Minibinder design against a bacterial DUF4180 domain-containing protein

The target was a bacterial DUF4180 domain-containing protein.

Target sequence: MEIKIIENNSIKTAILTSNECLITNLNEALDLISNAYYQGAEKLIIKKENLIPGFFDLKTGFAGDVLQKCSNYRMKLAIIGDFSKYKSNALKAFIVECNRGNQIYFVDSEQSAKEKLR

Starting binder sequence: PPFAEMTAAELEREIERLQRLHDRETDDERIRELLDELGDIALDYMYAAQFSADVREDILRQFREIFRHPEERSPREAFDAVARAARELLRQ

Modelled complex:
Amino acid sequence: MEIKIIENNSIKTAILTSNECLITNLNEALDLISNAYYQGAEKLIIKKENLIPGFFDLKTGFAGDVLQKCSNYRMKLAIIGDFSKYKSNALKAFIVECNRGNQIYFVDSEQSAKEKLR
Amino acid sequence: PPFAEMTAAELEREIERLQRLHDRETDDERIRELLDELGDIALDYMYAAQFSADVREDILRQFREIFRHPEERSPREAFDAVARAARELLRQ
Repeated sequence: MEIKIIENNSIKTAILTSNECLITNLNEALDLISNAYYQGAEKLIIKKENLIPGFFDLKTGFAGDVLQKCSNYRMKLAIIGDFSKYKSNALKAFIVECNRGNQIYFVDSEQSAKEKLR
Repeated sequence: PPFAEMTAAELEREIERLQRLHDRETDDERIRELLDELGDIALDYMYAAQFSADVREDILRQFREIFRHPEERSPREAFDAVARAARELLRQ
């Protein structure tokens, strides 16, 4: 996985540069998170398309598992994409709760990701 | 607001409706569709009713076992497990 590290005020952010669906299971998510962690990043930015669609089906538990791994590494995560077309009320509520928290953010641009992660 | 509208009575009625459809169905693909619908309705209720994190994690753990690995049990066994979990929410 190819990541770009940016640094602002001595805090490193890892950005996954691929547009491919590279994160299809928890082990691949952990590989990305741990790679970013060992490069010194405290923040991680990925795109919605980097994740298998099952991530957004809460019944699979994948989103919860990824969130837990980020927490274990003290890594805050932002996911860039269009989340306005989802119909699931549970998913909408989950996104609202996450965006009100401080661990994972669902945003519409890289600029918004950087602002939320600041 | 969709999150605030699902009630326990509505969940109970939906479980009963889907149970009746499931009990009459003979096509596995149709049973998987009923299972998926039941899981979605249960999650919608769980989030609308604002259950504690502990209750939500327990239900999500049960659903994870079922929905992440759909080949590990028959569609009917999976439906029965999801229906049991949904009824647990009603007892909270």

All structures and outcomes here were computed predictions, and none was measured in a laboratory.

The first step changed D to R at binder position 44, in helix 2. The aspartate had hydrogen-bonded to the backbone of target N89 and A90. The binder bearing this mutation was predicted to stick worse than the starting sequence, which remained the working design. Arginine lay against both residues without those bonds, probably because it cannot accept hydrogen bonds as aspartate does. Binder D40 also traded its salt bridge with target K59 for contacts with S88 and N89.

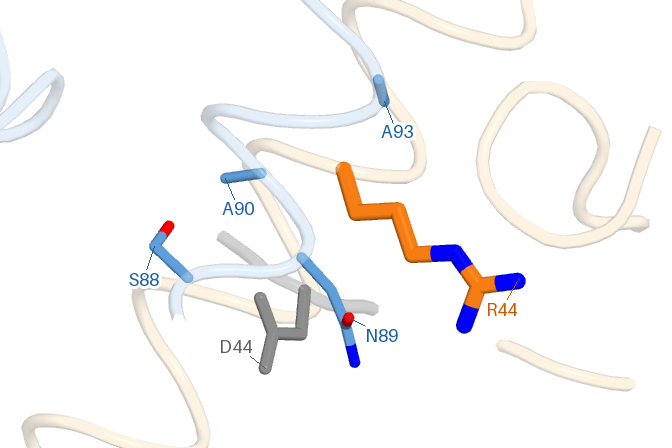
D to R at position 44 near target S88, N89, A90 and A93, with the old side chain gray, the new one orange and target residues blue. Throughout, dashed lines are the polar contacts of just the one model drawn; the text counts only contacts that most of the models share.

Step 2 changed F to T at position 3, a binder loop residue that rested on target N89, K92 and A93. Were this adopted, the target was expected to be held about equally tightly, and F3 stayed. Threonine made no lasting contact, suggesting that the ring had contributed little.

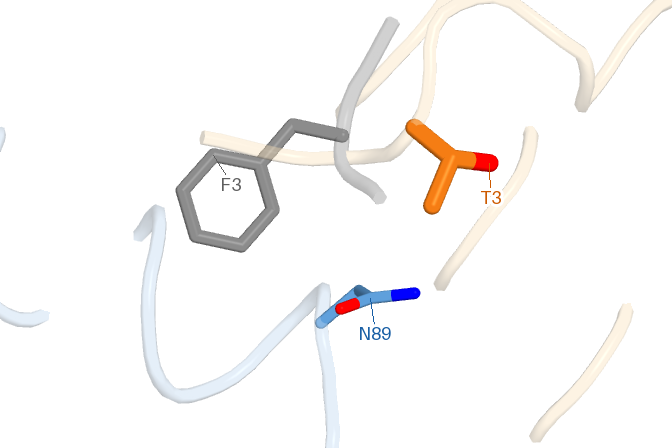
F to T at position 3 near target N89, with the old binder overlaid on the new pose.

Step 3 changed R to S at position 64, in helix 3. The arginine lay against target T60 and G61, and its backbone hydrogen-bonded to that of target K59. The variant seemed in the model to bind about as strongly as the working design and was not kept. Serine lost the packing but preserved the backbone bond, which needed no particular side chain.

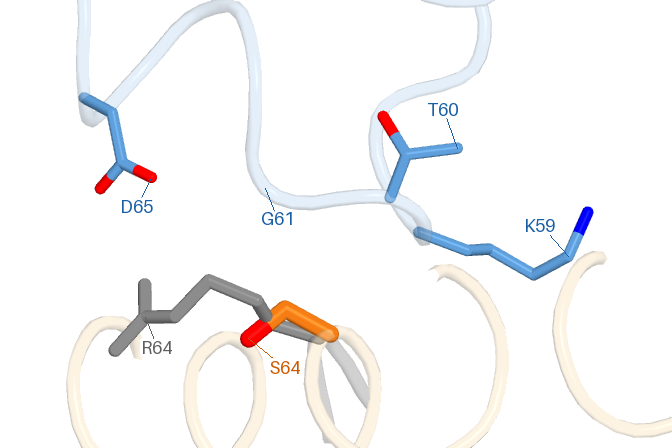
R to S at position 64 near target K59, T60, G61 and D65.

Step 4 combined F to S at position 3, D to F at position 36 and Y to R at position 47. Besides the loop contacts of F3, this involved the salt bridge from binder D36 to target K59 and the packing of binder Y47 on target L58, A90 and A93. The binder bearing all three was predicted to stick far worse and was dropped. No reliable complex emerged. Putting a charge against that nonpolar patch may have been costly, but the mutations could not be judged separately.

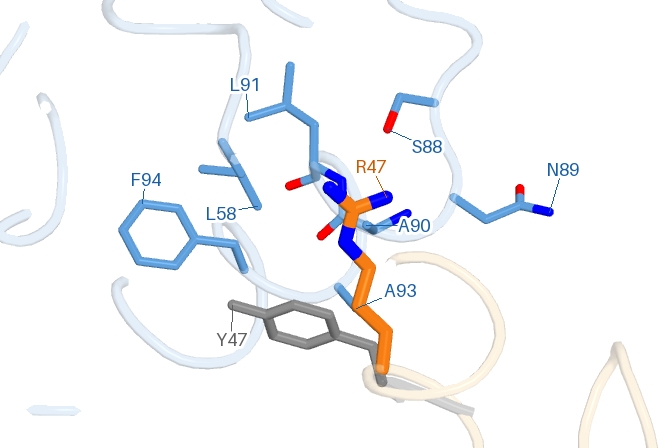
Y to R at position 47, overlaid on the earlier pose, near target L58, S88, N89, A90, L91, A93 and F94.

Step 5 changed F to L at position 3, again replacing the ring that lay on target N89, K92 and A93. With leucine, the predicted hold on the target was about equally tight, and the working design stood. Leucine only grazed N89. As with threonine, these loop contacts appeared dispensable.

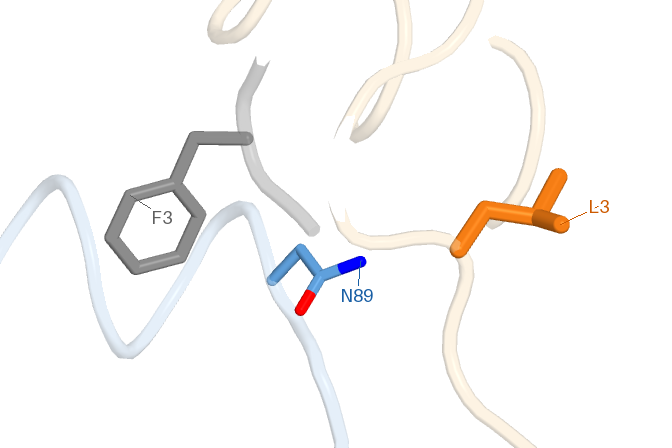
F to L at position 3 near target N89, with the old binder overlaid on the new pose.

Step 6 changed R to Q at position 68, in helix 3. The arginine hydrogen-bonded to the backbone of target T60 and G61 and formed a salt bridge with target D65. The variant appeared in the prediction to bind more strongly and became the working design. Glutamine hydrogen-bonded to the T60 backbone and to D65, so a shorter, neutral side chain may have fitted this polar spot more comfortably. Binder D36 gained packing on target K59, while binder R64 lost its backbone bond there.

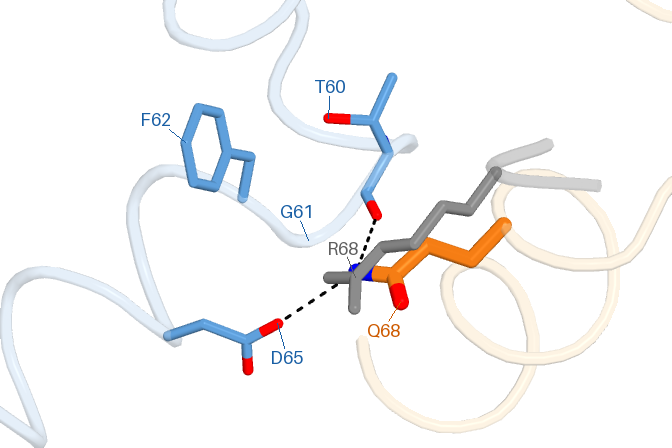
R to Q at position 68 near target T60, G61, F62 and D65.

Step 7 changed Y to G at position 47, where the ring on helix 2 covered target L58, A90 and A93. The binder bearing glycine was predicted to stick far worse, so tyrosine stayed. The model found no dependable placement for it. Glycine presumably left the nonpolar patch uncovered and may also have loosened the helix.

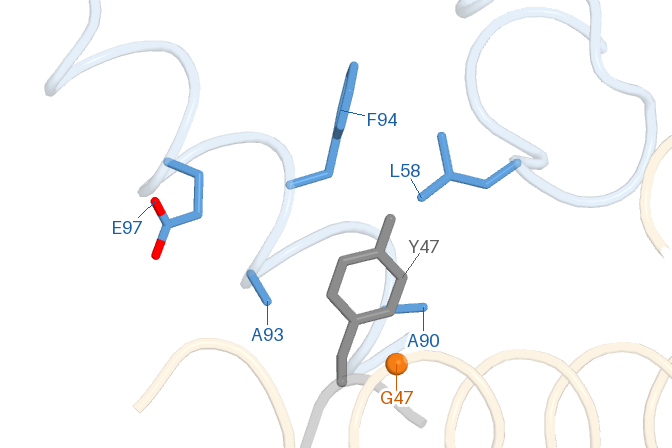
Y to G at position 47 near target L58, A90, A93, F94 and E97.

Step 8 changed Y to L at position 47, over the same patch. Had it been adopted, the computed hold on the target would have been far weaker, and it was set aside. Leucine reached only A90. Binder D44 lost its backbone bonds and binder R56 its salt bridge to target E97, despite some new packing on target A90 and T60. Hydrophobicity alone apparently could not replace the reach of a broad ring.

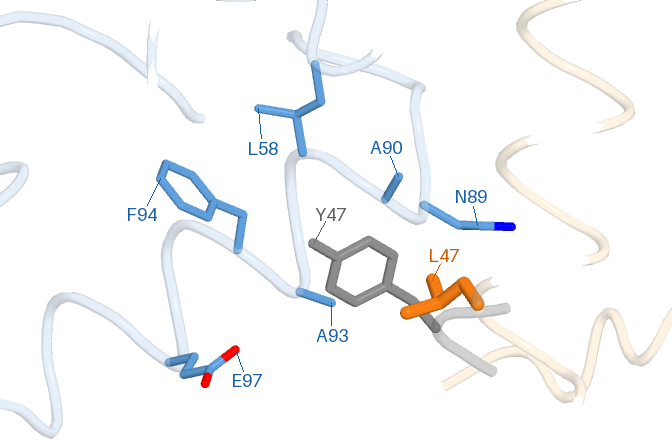
Y to L at position 47 near target L58, N89, A90, A93, F94 and E97.

Step 9 made three mutations in helix 2: D to R at position 36, I to V at position 41 and L to V at position 43. D36 paired with target K59 but sat near the like-charged target D57, I41 had no regular contact, and L43 lay on target L58 and K59. This variant was modelled to bind more strongly, and all three were carried forward.

R36 leaned on K59, V41 stayed out of contact and V43 kept the partners of leucine. Binder Y47 now also reached target F94, and binder D40 and L60 pressed against K59, although D44 lost its backbone bonds and R64 its packing on target G61. Less repulsion from D57 or a closer fit around valine could have helped, but this step did not distinguish them.

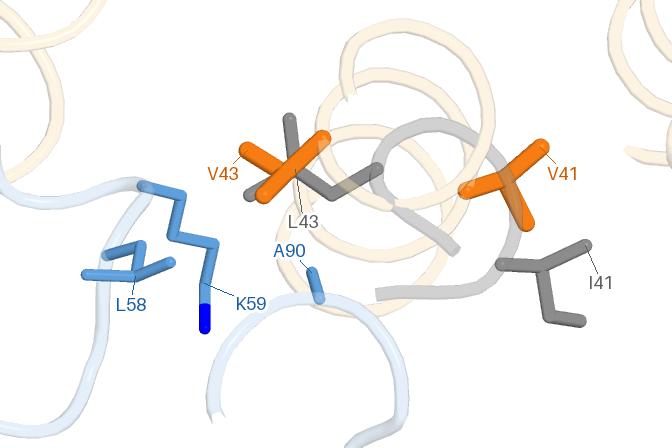
L to V at position 43 and I to V at position 41, with target L58, K59 and A90.

Step 10 changed D to Q at position 80, a helix 4 residue with no lasting target contact. The binder bearing it was predicted to stick about as well as the working design, which was retained. Glutamine also stayed clear of the target, which probably explained the indifference.

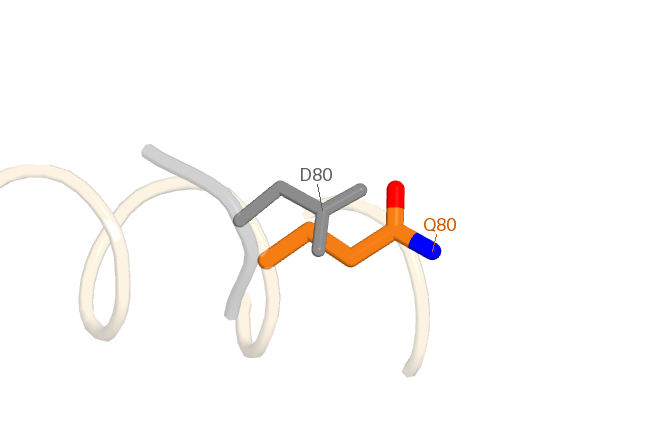
D to Q at position 80, with no target residue close enough to draw.

Step 11 changed Y to S at position 47, whose ring now spanned target L58, A90, A93 and F94. With serine, the target was expected to be held far more weakly, and the mutation was rejected. No trustworthy pose was obtained. A hydroxyl without the ring seemed unable to fill the site.

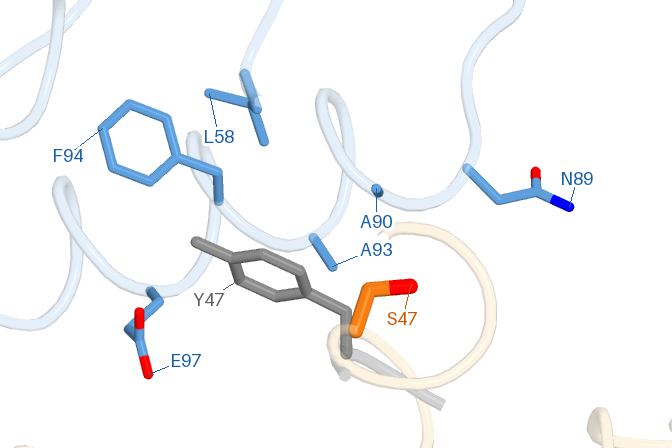
Y to S at position 47, overlaid on the earlier pose, near target L58, N89, A90, A93, F94 and E97.

Step 12 changed R to D at binder position 61, in helix 3, where the arginine had no steady partner on the target. The variant seemed by prediction to bind more strongly and became the working design. Aspartate made no contact either, but binder R64 gained packing on target G61 and a hydrogen bond to its backbone. The effect was presumably indirect, perhaps because a negative charge one helical turn away helped position R64.

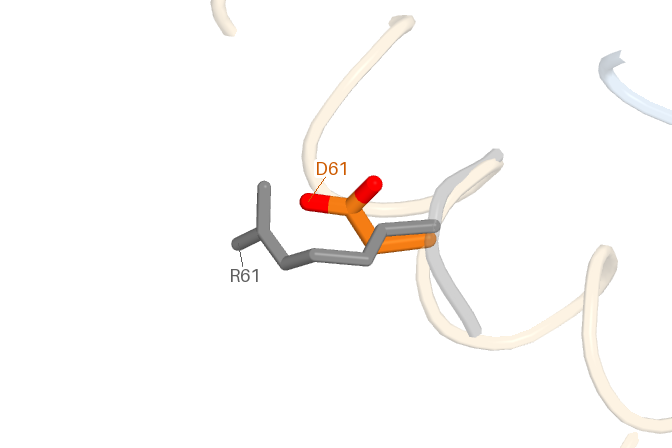
R to D at position 61, with no target residue close enough to draw.

Step 13 combined F to M at position 3, D to P at position 40 and R to H at position 64. F3 touched target N89, D40 formed a salt bridge with target K59, and R64 engaged target G61 and was now salt-bridged to D65. The binder bearing these was predicted to stick far worse and was discarded. It had no convincing pose. Proline within helix 2 was a plausible cause, though it was not tested alone.

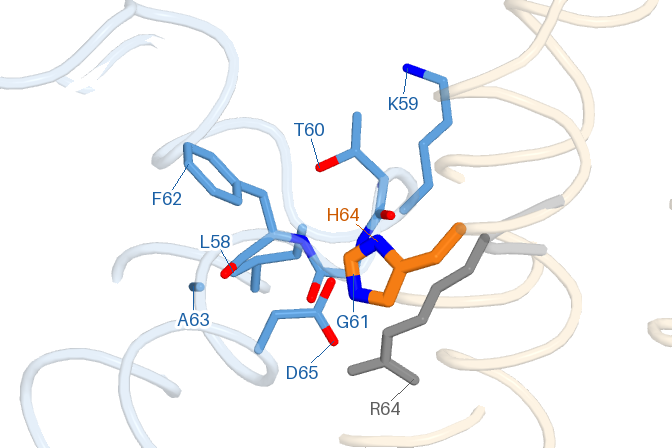
R to H at position 64, overlaid on the earlier pose, near target L58, K59, T60, G61, F62, A63 and D65.

Step 14 changed R to K at position 56, the helix 3 residue salt-bridged to target E97. Were lysine adopted, the predicted hold would be far weaker, so arginine stayed. Lysine kept the salt bridge, and the contacts therefore did not explain the loss. The broader hydrogen-bonding group of arginine may have mattered.

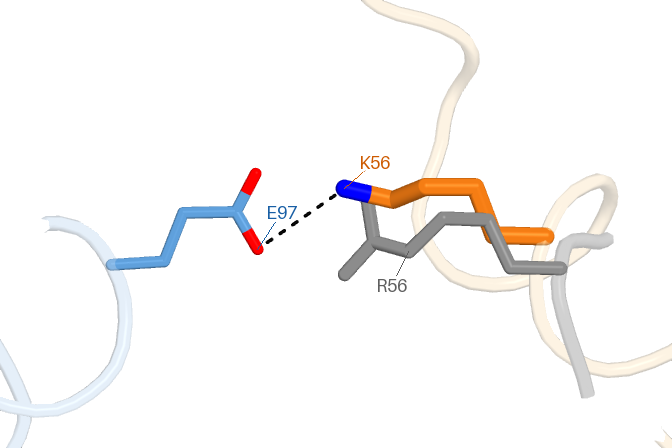
R to K at position 56 near target E97.

Step 15 changed Y to I at position 47, again over target L58, A90, A93 and F94. This variant was computed to bind far less strongly and was not kept. The model could not place it with confidence. Like leucine, isoleucine probably lacked the length and flat surface to cover the patch.

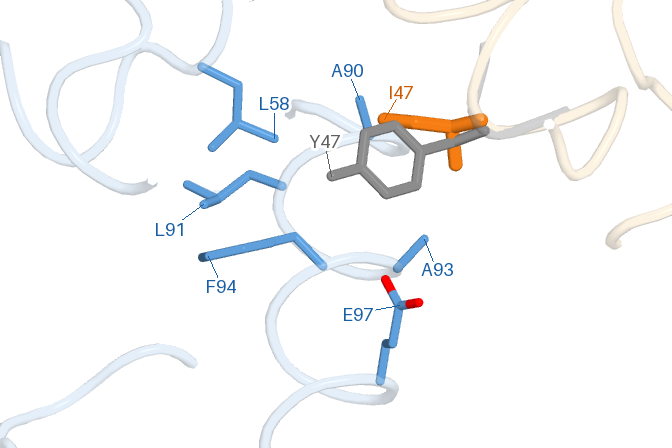
Y to I at position 47, overlaid on the earlier pose, near target L58, A90, L91, A93, F94 and E97.

Step 16 changed V to L at position 43, restoring the original residue against target L58 and K59. The binder bearing leucine was predicted to stick far worse, and valine stayed. Leucine touched the same residues and binder D44 regained a bond to target A90. However, binder D40 and L60 lost their packing on K59, and R64 its bond to target G61. The extra bulk probably held these neighbors off the target, suggesting that valine had contributed in step 9.

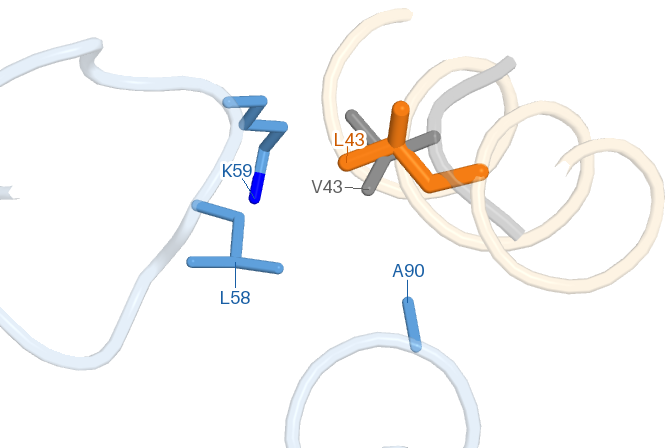
V to L at position 43 near target L58, K59 and A90.

Step 17 combined F to Y at position 3, D to W at position 40 and F to Q at position 67. F3 lay on target N89, D40 paired with target K59, and F67 rested on target K59 and T60. With these mutations, the target was expected to be held far more weakly, and none was kept. No reliable complex was found. Losing both a charge partner and an aromatic neighbor of K59 may have been responsible.

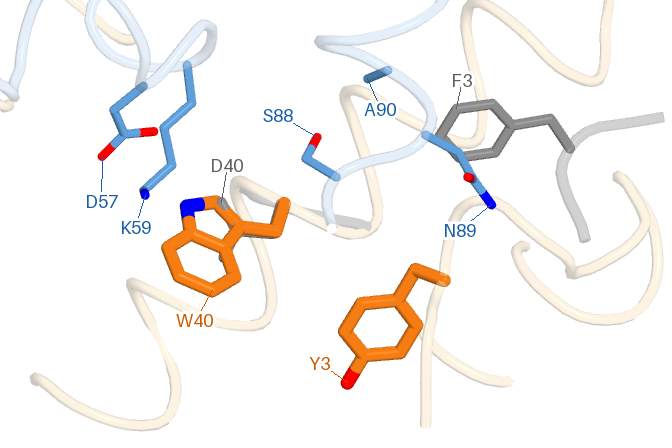
D to W at position 40 and F to Y at position 3, overlaid on the earlier pose, with target D57, K59, S88, N89 and A90.

Step 18 changed G to Y at binder position 39, in helix 2, where glycine just brushed target K59. The variant appeared in the model to bind far less strongly and was dropped. Its placement was uncertain, and the large ring likely took up room that K59 needed.

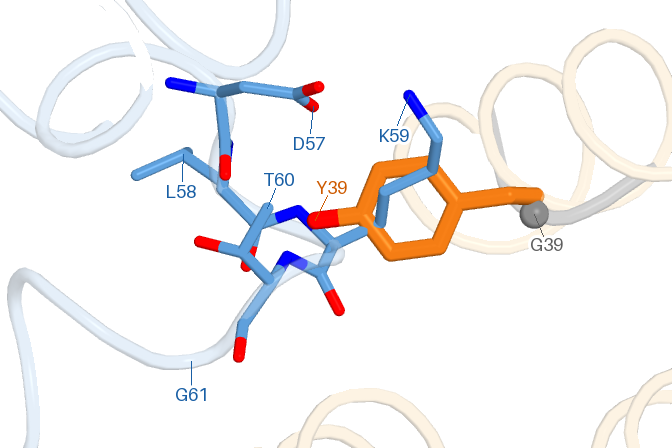
G to Y at position 39, overlaid on the earlier pose, near target D57, L58, K59, T60 and G61.

Step 19 changed L to A at position 60, F to N at position 63 and Q to L at position 68, all in helix 3. L60 and F63 lay against target K59, while Q68 hydrogen-bonded to target T60 and D65. The binder bearing these was predicted to stick far worse, and the working design stood. The pose moved, putting all three new residues on target Y38, with L68 also on N35 and Q39. Binder R64 lost its contacts with target G61 and D65. Together the mutations apparently removed what had anchored helix 3.

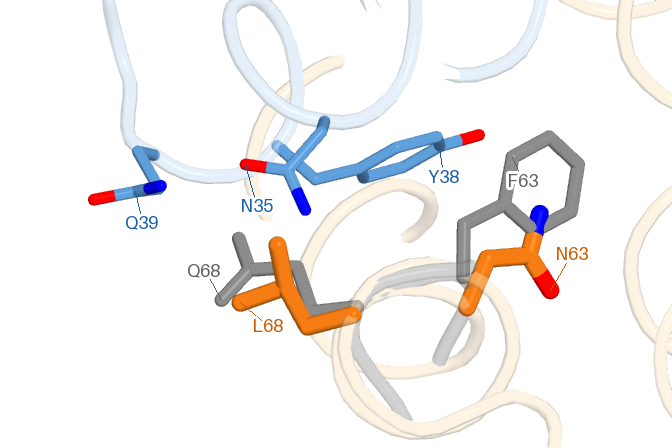
Q to L at position 68 and F to N at position 63 near target N35, Y38 and Q39, with the old binder overlaid on the new pose.

The best design was the one from step 12, carrying R36, V41, V43, D61 and Q68. It was predicted to bind far better than the start, with a confidently modelled interface.

Final binder sequence: PPFAEMTAAELEREIERLQRLHDRETDDERIRELLRELGDVAVDYMYAAQFSADVREDILDQFREIFQHPEERSPREAFDAVARAARELLRQ

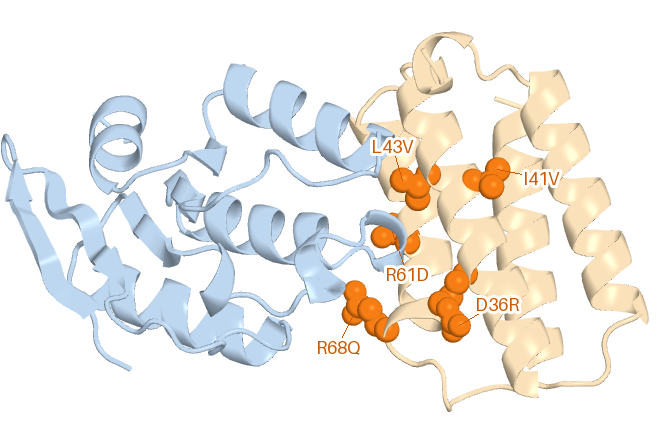
The whole final complex, with the target pale blue, the binder pale orange and side chains differing from the start as orange spheres.

Overall, the predictions favored a binder that covered the target's L58, A90, A93 and F94 patch with tyrosine at position 47 and closely surrounded target K59. Around that lysine, they favored compact valine at 43 and the space left by glycine at 39. The best design also offered it an acid at 40, arginine at 36 and nonpolar side chains at 60, 63 and 67, though these were changed only in combinations.

At the polar edges, the predictions favored arginine at 56 for target E97, glutamine at 68 for target T60 and D65, and aspartate at 61 near binder R64. Positions 3 and 80 tolerated the single changes tried, as did 64 in the starting design. The changes to avoid were small or aliphatic residues at 47, added bulk at 39 or 43, arginine at 44, lysine at 56, and removing several partners of K59 at once.